The target was phosphopantetheine adenylyltransferase, an enzyme of coenzyme A biosynthesis, from a Spirochaetales bacterium. Its site was a surface of helices and adjoining loops, with nonpolar patches among charged side chains. The binder was a nanobody of 118 residues.

Target sequence: MSDNNRTAMLPGSFDPPTNGHIDIIERSATLFEKLYVVVADNVQKQPLFTPVERMEMLRTILAEHKNIEVVSYQGLVVDFARTHGVGVMIRGVRALVDFGYEFELAMTNKQLNPDLEVLFMPTSPQFFQLRSSAIKEMAAYGADISPMVPPLVVEMMRKRIKLLTL

Starting nanobody: QVQLQESGGGLVQAGGSLRLSCAGSGRLSDAYQVAWFRQAPGKEREFVSSIRWSTGKTVYRDSVKGRFTIARDNAANAVYLQMNSLKPEDTAVYYCAAYPLRGAHIYWGQGTQVTVSS

Folding the sequences together gives this model.
């Protein structure tokens, strides 16, 4: 249990991966011996990209980081932490309004797994602070999303949105 | 406002090397990332490589990793793509693009032809 403090997880939908996501992931990777980037496989969402596609994008973007492992998971994140020896869960905070929700979620997760610590990491000020759902809506209406996502993701978004609007 | 110009393309035999350059009329250091894309005839444009200007961190598509190297040069206000062990399937028009951090239009170059003969 105490050895788990060297291993962290960072869960998210990553649909698509954003510059803000990559910032928080990379900063977290400097703090821990191992970081799981966990792609949430939620059944109630209509994802723009499959879990496999999202993992492939993240692995390509994060390839220089030898201590990052990108995985998908369907279920409670606290259960992933238990089964994979994870002692720390990192949550990005984009704005003060998000903190209330994240704080309540962290308290619930702590009740379910008392050995899991939650750390909050604020998004760096230079990154755009939109949710993935807002980015998807902007792209569907033809808005320029290039400031928000990595270049690989810009092209994948353009191609995917073109197919959906045919 | 940045205008980009690629250079360094040409005809090369398989196994050969080329170095592409992307020069900007404005400061490339104002971009968040600079990327290379390529488009072969009859195919969709595809991502090749990118570099984050501030950190130097790089991304490569799998098919070029280990053969291509992207690099930035602040003094020359340029980004380079060193292409080694070239294959006929690398034949394409190569474009550079500058991705600004904020509210900005992606700036594209006009492209440079790379042709790899067997």
């Amino acid at each position: 249990m105490s050895d788990n403090n060297r291993t962290a997880m960072l869960p998210g939908s990553f649909d698509p991966p954003t510059n803000g996501h990559i910032d928080i992931i990379e900063r977290s990777a400097t703090l821990f011996e191992k970081l799981y980037v966990v792609v949430a496989d939620n059944v109630q969402k209509q994802p723009l990209f499959t879990p496999v596609e999202r993992m492939e994008m993240l692995r390509t973007i994060l390839a220089e980081h030898k201590n990052i492992e990108v995985v998908s998971y369907q279920g409670l994140v606290v259960d992933f932490a238990r089964t994979h020896g994870v002692g720390v869960m990192i949550r990005g905070v984009r704005a003060l309004v998000d903190f209330g929700y994240e704080f309540e979620l962290a308290m619930t997760n702590k009740q379910l797994n008392p050995d899991l610590e939650v750390l909050f990491m604020p998004t760096s000020p230079q990154f755009f602070q939109l949710r993935s759902s807002a980015i998807k809506e902007m792209a569907a209406y033809g808005a320029d999303i290039s400031p928000m996502v990595p270049p690989l993701v810009v092209e994948m978004m353009r191609k995917r949105i073109k197919l959906l609007t045919l | 406002q940045v205008q980009l110009q690629e250079s360094g393309g040409g005809l090369v035999q398989a196994g050969g090397s080329l170095r592409l350059s992307c020069a900007g009329s404005g400061r490339l250091s104002d971009a968040y990332q600079v990327a290379w894309f390529r488009q072969a005839p009859g195919k969709e444009r595809e991502f090749v490589s990118s570099i984050r200007w501030s950190t130097g961190k790089t991304v490569y598509r799998d098919s070029v990793k280990g053969r291509f190297t992207i690099a930035r040069d602040n003094a020359a206000n340029a980004v380079y793509l060193q292409m080694n062990s070239l294959k006929p399937e690398d034949t394409a028009v190569y474009y550079c693009a500058a991705y600004p951090l904020r509210g900005a239009h992606i700036y594209w170059g006009q492209g440079t032809q790379v042709t790899v003969s067997s």

Residues are numbered sequentially along each chain, without an antibody scheme, and all swaps were in the nanobody. Nothing was measured in the laboratory: every structure and outcome was computed. Each variant was built on, and compared with, the working design, the highest ranked up to that point.

## Variant 1: I106S

Ile106, in CDR3, rested against the target's Ser146. With serine there, computed binding went up sharply, and I106S entered the working design.

Ser106 only grazed the target's Asp144 and Ser146, while the binder's Ser50 gained contact with the target's Pro151. A small polar residue probably suited this polar spot better than a branched hydrocarbon and let the binder settle closer.

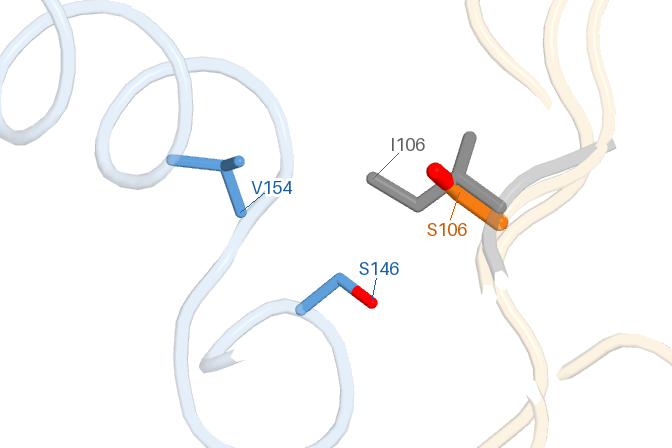
I106S beside target Ser146 and Val154, with the old side chain in gray, the new one in orange and target residues in blue. In every panel, a dashed line is a polar contact in that particular model; the text counts only contacts that most of the models share.

## Variant 2: R102L

Arg102, in CDR3, had no lasting contact with the target. The leucine variant ranked lower and was set aside.

Leu102 brushed the target's Pro147, but the binder's Leu101 lost contact with the target's Phe127. A hydrophobic residue here may have drawn the loop away from a more useful contact.

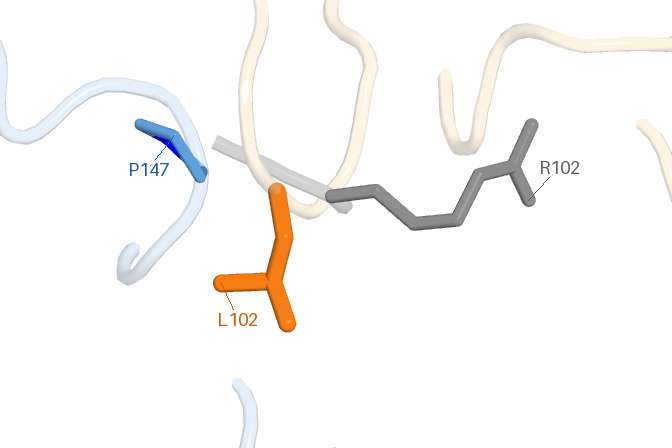
R102L near target Pro147.

## Variant 3: Y32L

Tyr32, in CDR1, lay against the target's Asn19 and Phe127. Swapping it for leucine greatly reduced predicted binding.

Leu32 still reached both residues, yet the binder's Lys57 lost a salt bridge to the target's Glu26, and Leu101 parted from Phe127. The broad tyrosine ring may have supported the neighboring loops in a way leucine could not.

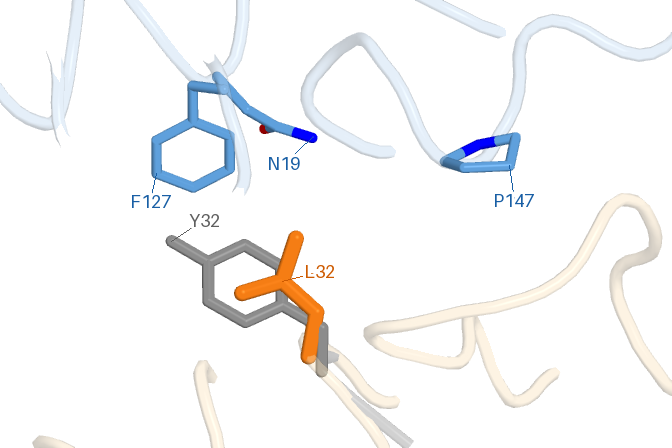
Y32L with target Asn19, Phe127 and Pro147.

## Variant 4: L101F

Leu101, in CDR3, sat against the target's Gln126 and Phe127. The phenylalanine variant was predicted to bind more weakly.

Phe101 kept both partners, but the binder's Ser50 came away from the target's Pro151. The larger ring apparently added nothing locally and may have altered how the binder sat.

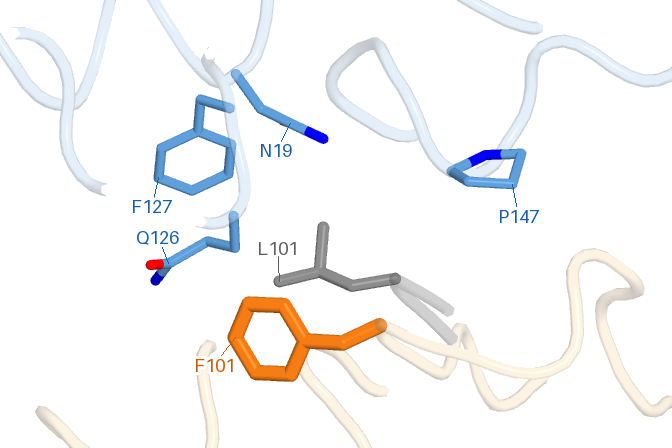
L101F among target Asn19, Gln126, Phe127 and Pro147.

## Variant 5: L101K and A104L

These CDR3 swaps replaced Leu101, the partner of target Gln126 and Phe127, and Ala104, which skimmed target Asp144 and Ser146. The pair came out far behind in the prediction.

Lys101 held no steady contact, and Leu104 only brushed Asp144 and Pro147. The binder's Ser106 gained a hydrogen bond to Ser146, but its Lys57 lost the salt bridge to Glu26. Losing nonpolar cover over Phe127 was a plausible cost, although neither swap was tested alone.

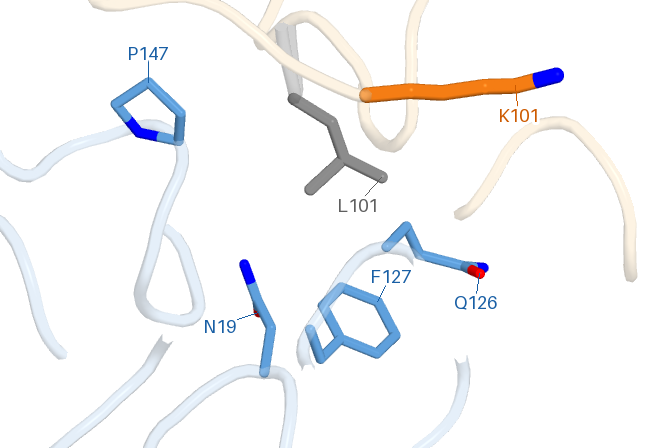
L101K with target Asn19, Gln126, Phe127 and Pro147.

## Variant 6: Q33L

Gln33, in CDR1, touched the target's Pro151. Computed binding fell steeply when it became leucine.

The nanobody adopted a different pose, with Leu33 against the target's Asp144. The original arrangement may have needed a polar group at this position, even beside a nonpolar proline.

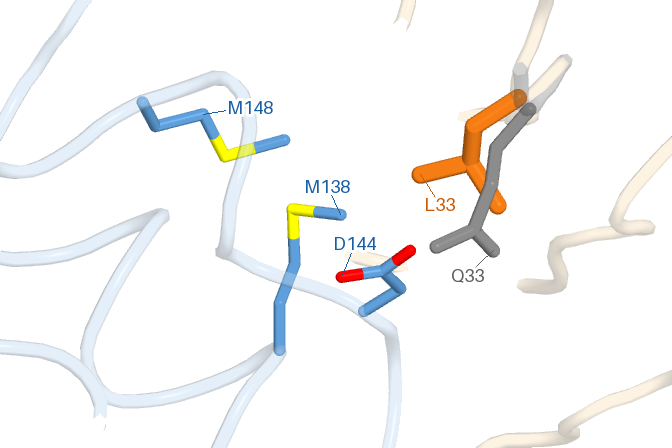
Q33L with target Met138, Asp144 and Met148, the old binder laid onto the new pose.

## Variant 7: Y99F and H105R

In CDR3, Tyr99 lay on the target's Ser146 and Pro151, and His105 made glancing contact with its Asp144. This variant was predicted to bind more tightly, and both swaps joined the working design.

Phe99 kept the tyrosine's partners and also reached the target's Val154, while Arg105 remained marginal at Asp144. Removing the hydroxyl may have suited the nonpolar patch, and arginine may have offered some attraction to the aspartate. Their contributions could not be separated.

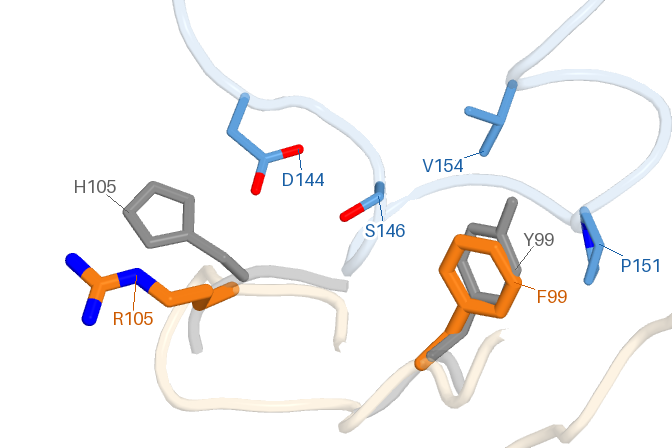
Y99F and H105R with target Asp144, Ser146, Pro151 and Val154.

## Variant 8: K57D and L101G

Lys57, in CDR2, formed a salt bridge with the target's Glu26, and Leu101 covered its Gln126 and Phe127. With both replaced, the design ranked much lower.

The pose changed, leaving Asp57 without a regular partner and Gly101 just brushing the target's Pro147. Reversing the charge facing Glu26 and deleting a hydrophobic side chain could each have been responsible.

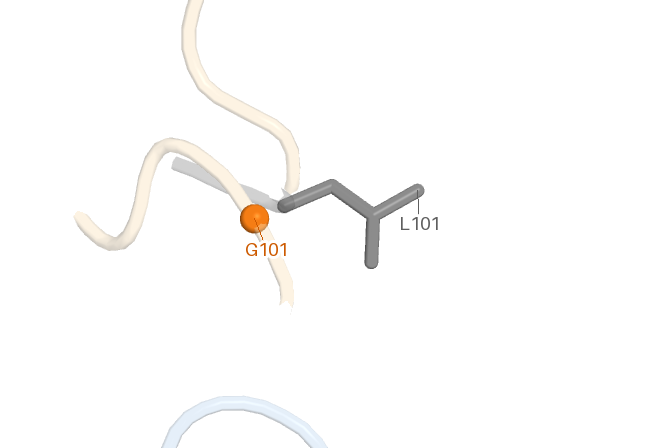
L101G, with the old binder laid onto the new pose and no target residue near enough to draw.

## Variant 9: Q33K and R52N

Gln33 touched the target's Pro151, while Arg52, in CDR2, was salt-bridged to its Glu26. Predicted binding was severely reduced by the two swaps.

The complex could not be modelled with confidence, so no new contacts could be assigned. Asparagine lacks the charge and reach to replace that salt bridge, though Lys33 may also have contributed.

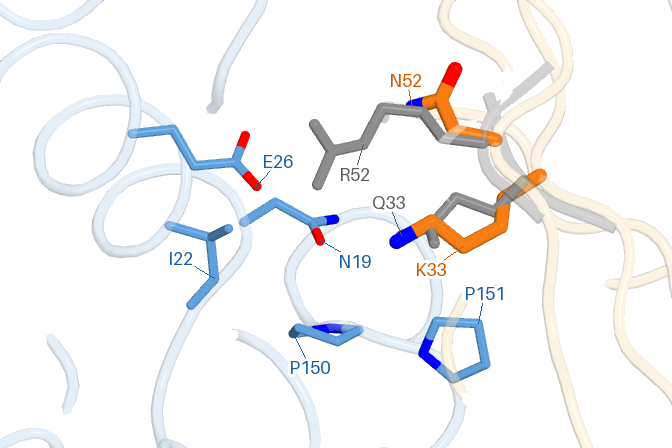
Q33K and R52N laid onto the earlier pose, with target Asn19, Ile22, Glu26, Pro150 and Pro151.

## Variant 10: R52T and S106R

Arg52 paired with the target's Glu26, and Ser106 lay loosely beside its Asp144 and Ser146. Computed binding went down by a wide margin.

In a shifted pose, Thr52 had no persistent contact, and Arg106 grazed the target's Gln126, Phe127 and Phe128. The binder also lost the contact from Tyr32 to Asn19 and a backbone hydrogen bond from Arg45 to Lys159. Both the missing charge at 52 and the added bulk at 106 were plausible causes.

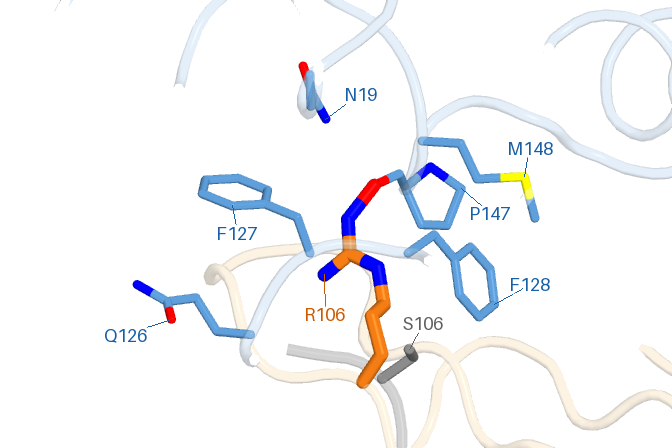
S106R with target Gln126, Phe127 and Phe128 among the residues drawn, the old binder laid onto the new pose.

## Variant 11: L101P

Leu101, against the target's Gln126 and Phe127, was swapped for proline. The result came out behind in the prediction.

Pro101 touched Gln126 and Pro147 only faintly and no longer met Phe127. Although nonpolar, proline was probably too short and constrained to stand in for leucine.

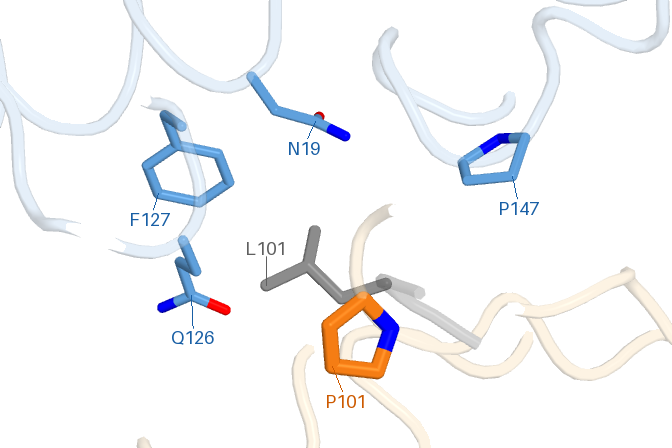
L101P with target Asn19, Gln126, Phe127 and Pro147.

## Variant 12: L101H and S106L

Leu101 contacted the target's Gln126 and Phe127, and Ser106 skimmed its Asp144 and Ser146. The double variant was predicted to bind far more weakly.

The binder took another pose, with His101 disengaged and Leu106 against the target's Met148. Variant 1 had already suggested that hydrophobic bulk fitted poorly at 106, but the more polar residue at 101 may have mattered as well.

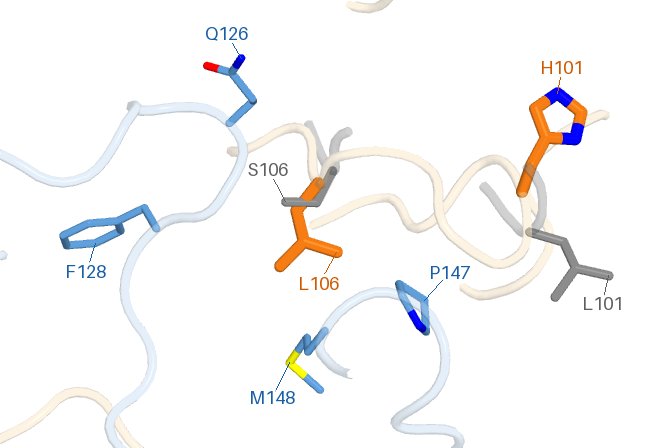
L101H and S106L with target Gln126, Phe128, Pro147 and Met148, the old binder laid onto the new pose.

## Variant 13: Q33E and P100D

Gln33 lay against the target's Pro151, and Pro100, in CDR3, grazed its Pro147. Predicted binding improved, and both swaps were carried into the working design.

Glu33 and Asp100 made the same contacts as their predecessors, but the framework rearranged around the target's Glu155. The binder's Arg61 took over the salt bridge from Arg45, Phe47 gained a backbone hydrogen bond, Phe37 withdrew, and Glu46 brought a like charge close. Arg45 also lost its backbone hydrogen bond to the target's Lys159. Glutamate preserved the shape and polarity of glutamine, but the contacts did not clearly explain the gain or assign it to either swap.

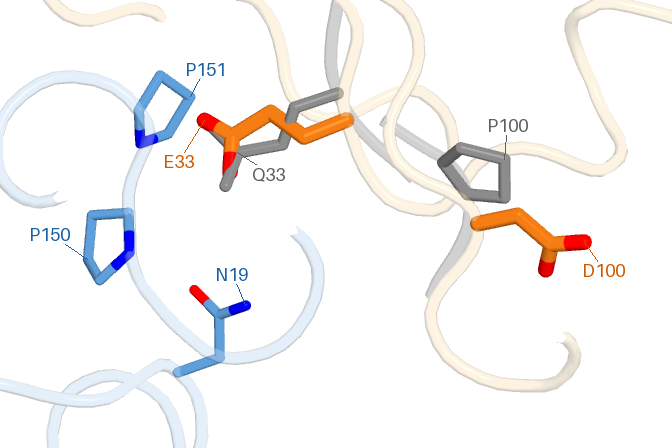
Q33E and P100D with target Asn19, Pro150 and Pro151.

## Variant 14: S50T and F99H

Ser50, in CDR2, touched the target's Pro151, and Phe99 now spanned its Ser146, Pro147 and Pro151. This combination ranked far lower.

Thr50 stayed on Pro151, whereas His99 retained only Ser146. The binder's Glu46 met the target's Glu155, Tyr32 left Asn19, and Ser106 lost a hydrogen bond to Ser146. The smaller, more polar ring probably covered the prolines poorly, although crowding by threonine could not be excluded.

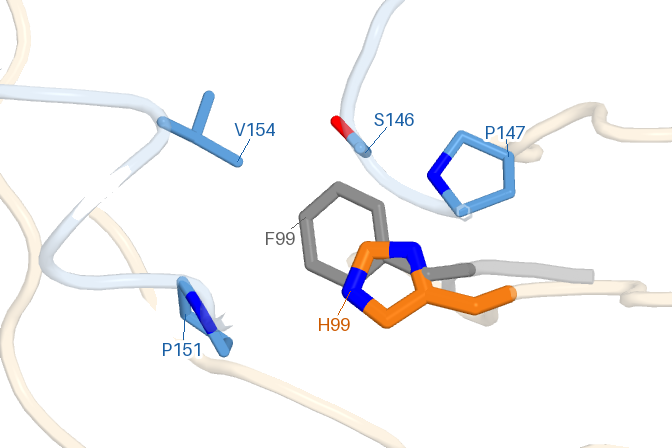
F99H with target Ser146, Pro147, Pro151 and Val154.

## Variant 15: D100V and S106G

Asp100 brushed the target's Pro147, and Ser106 was by now hydrogen-bonded to its Asp144 and Ser146. Computed binding went down with these swaps.

Val100 remained peripheral, and Gly106 made only a backbone hydrogen bond to Asp144. The framework contacts with the target's Glu155 reverted from Arg61 and Phe47 to Arg45 and Phe37. The loss may have reflected the missing serine hydroxyl, the missing charge at 100, or both.

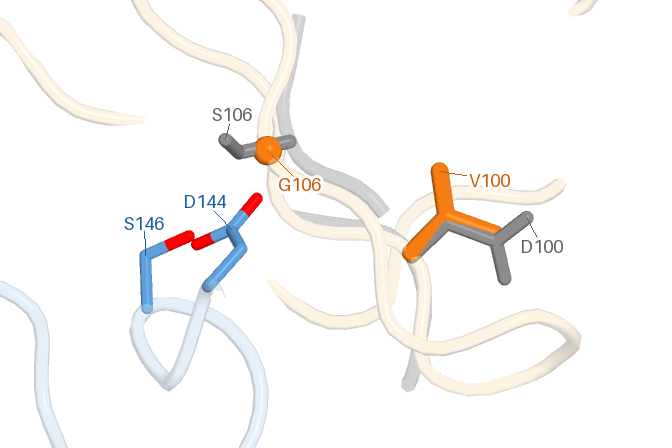
S106G and D100V with target Asp144 and Ser146.

## Variant 16: Y32W and R52Y

Tyr32 rested on the target's Asn19 and Phe127, and Arg52 bridged to its Glu26. The variant finished well behind in the prediction, by a large margin.

No reliable placement of the binder emerged. Tyrosine at 52 could not supply the charge pair, and tryptophan may have been too large at 32.

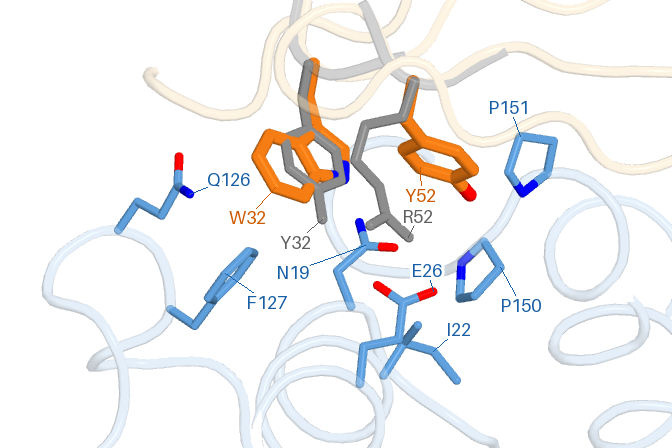
R52Y and Y32W laid onto the earlier pose, with target Asn19, Ile22, Glu26 and Phe127 among the residues drawn.

## Variant 17: Y32Q and R52Y

The same residues were changed, Tyr32 facing target Asn19 and Phe127 and Arg52 facing Glu26, now with glutamine at 32. Predicted binding was again greatly reduced.

The binding arrangement remained uncertain. Every variant lacking Arg52 had ranked far lower, which pointed to its salt bridge, but each also carried a second swap.

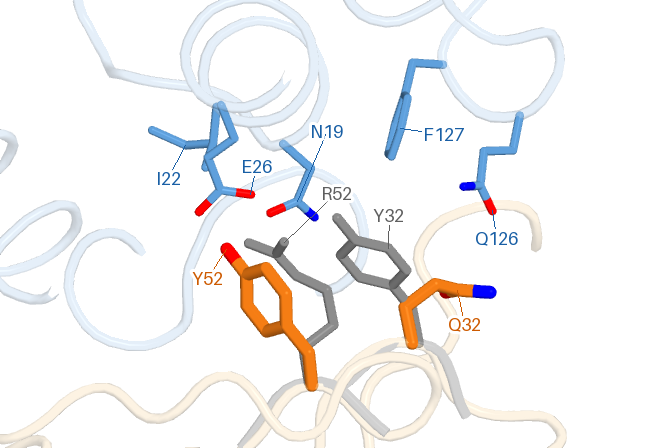
R52Y and Y32Q laid onto the earlier pose, with target Asn19, Ile22, Glu26, Gln126 and Phe127.

## The final design and what the target favors

Variant 13 ranked highest overall, carrying Q33E, Y99F, P100D, H105R and I106S. It was predicted to bind much more tightly than the starting nanobody, with a confidently modelled interface.

Final nanobody: QVQLQESGGGLVQAGGSLRLSCAGSGRLSDAYEVAWFRQAPGKEREFVSSIRWSTGKTVYRDSVKGRFTIARDNAANAVYLQMNSLKPEDTAVYYCAAFDLRGARSYWGQGTQVTVSS

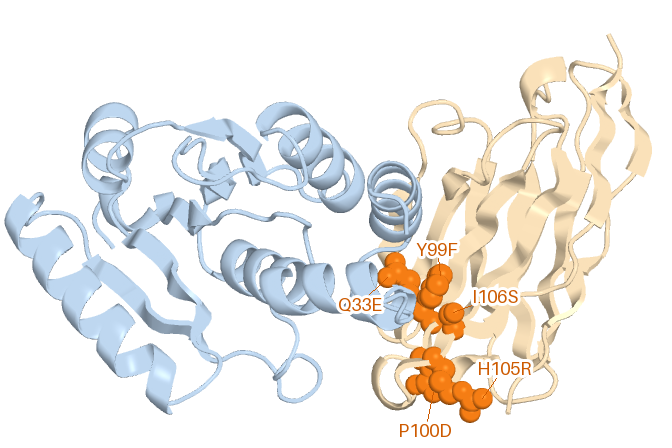
The whole final complex, with the target in pale blue, the binder in pale orange and the side chains changed from the start as orange spheres.

The predictions favored nonpolar cover for the target's Pro151 and its neighbors, supplied by the binder's Phe99 and framework Phe37 and Phe47. Beside that proline they preferred a polar glutamine or glutamate at binder position 33. At the target's Phe127 they favored Tyr32 and a medium-sized aliphatic residue, Leu101, which no replacement bettered. Near the target's Asp144 and Ser146 they favored a small hydrogen-bonding side chain at 106, where serine gave the only gain traceable to a single swap.

The target's Glu26 appeared to call for positive partners, Arg52 and Lys57, though that evidence came from paired swaps. Asp100 and Arg105 were likewise supported only in pairs. The binder's Thr58 at Glu64, Val59 at Thr60 and Ile61, and Arg61 at Glu155 also carried the modelled interface but were never varied.

The predictions argued against leucine at 32, 33 or 102 and against phenylalanine or proline at 101. Less directly, they disfavored polar residues at 101, histidine at 99, bulk at 106 and any loss of positive charge opposite Glu26.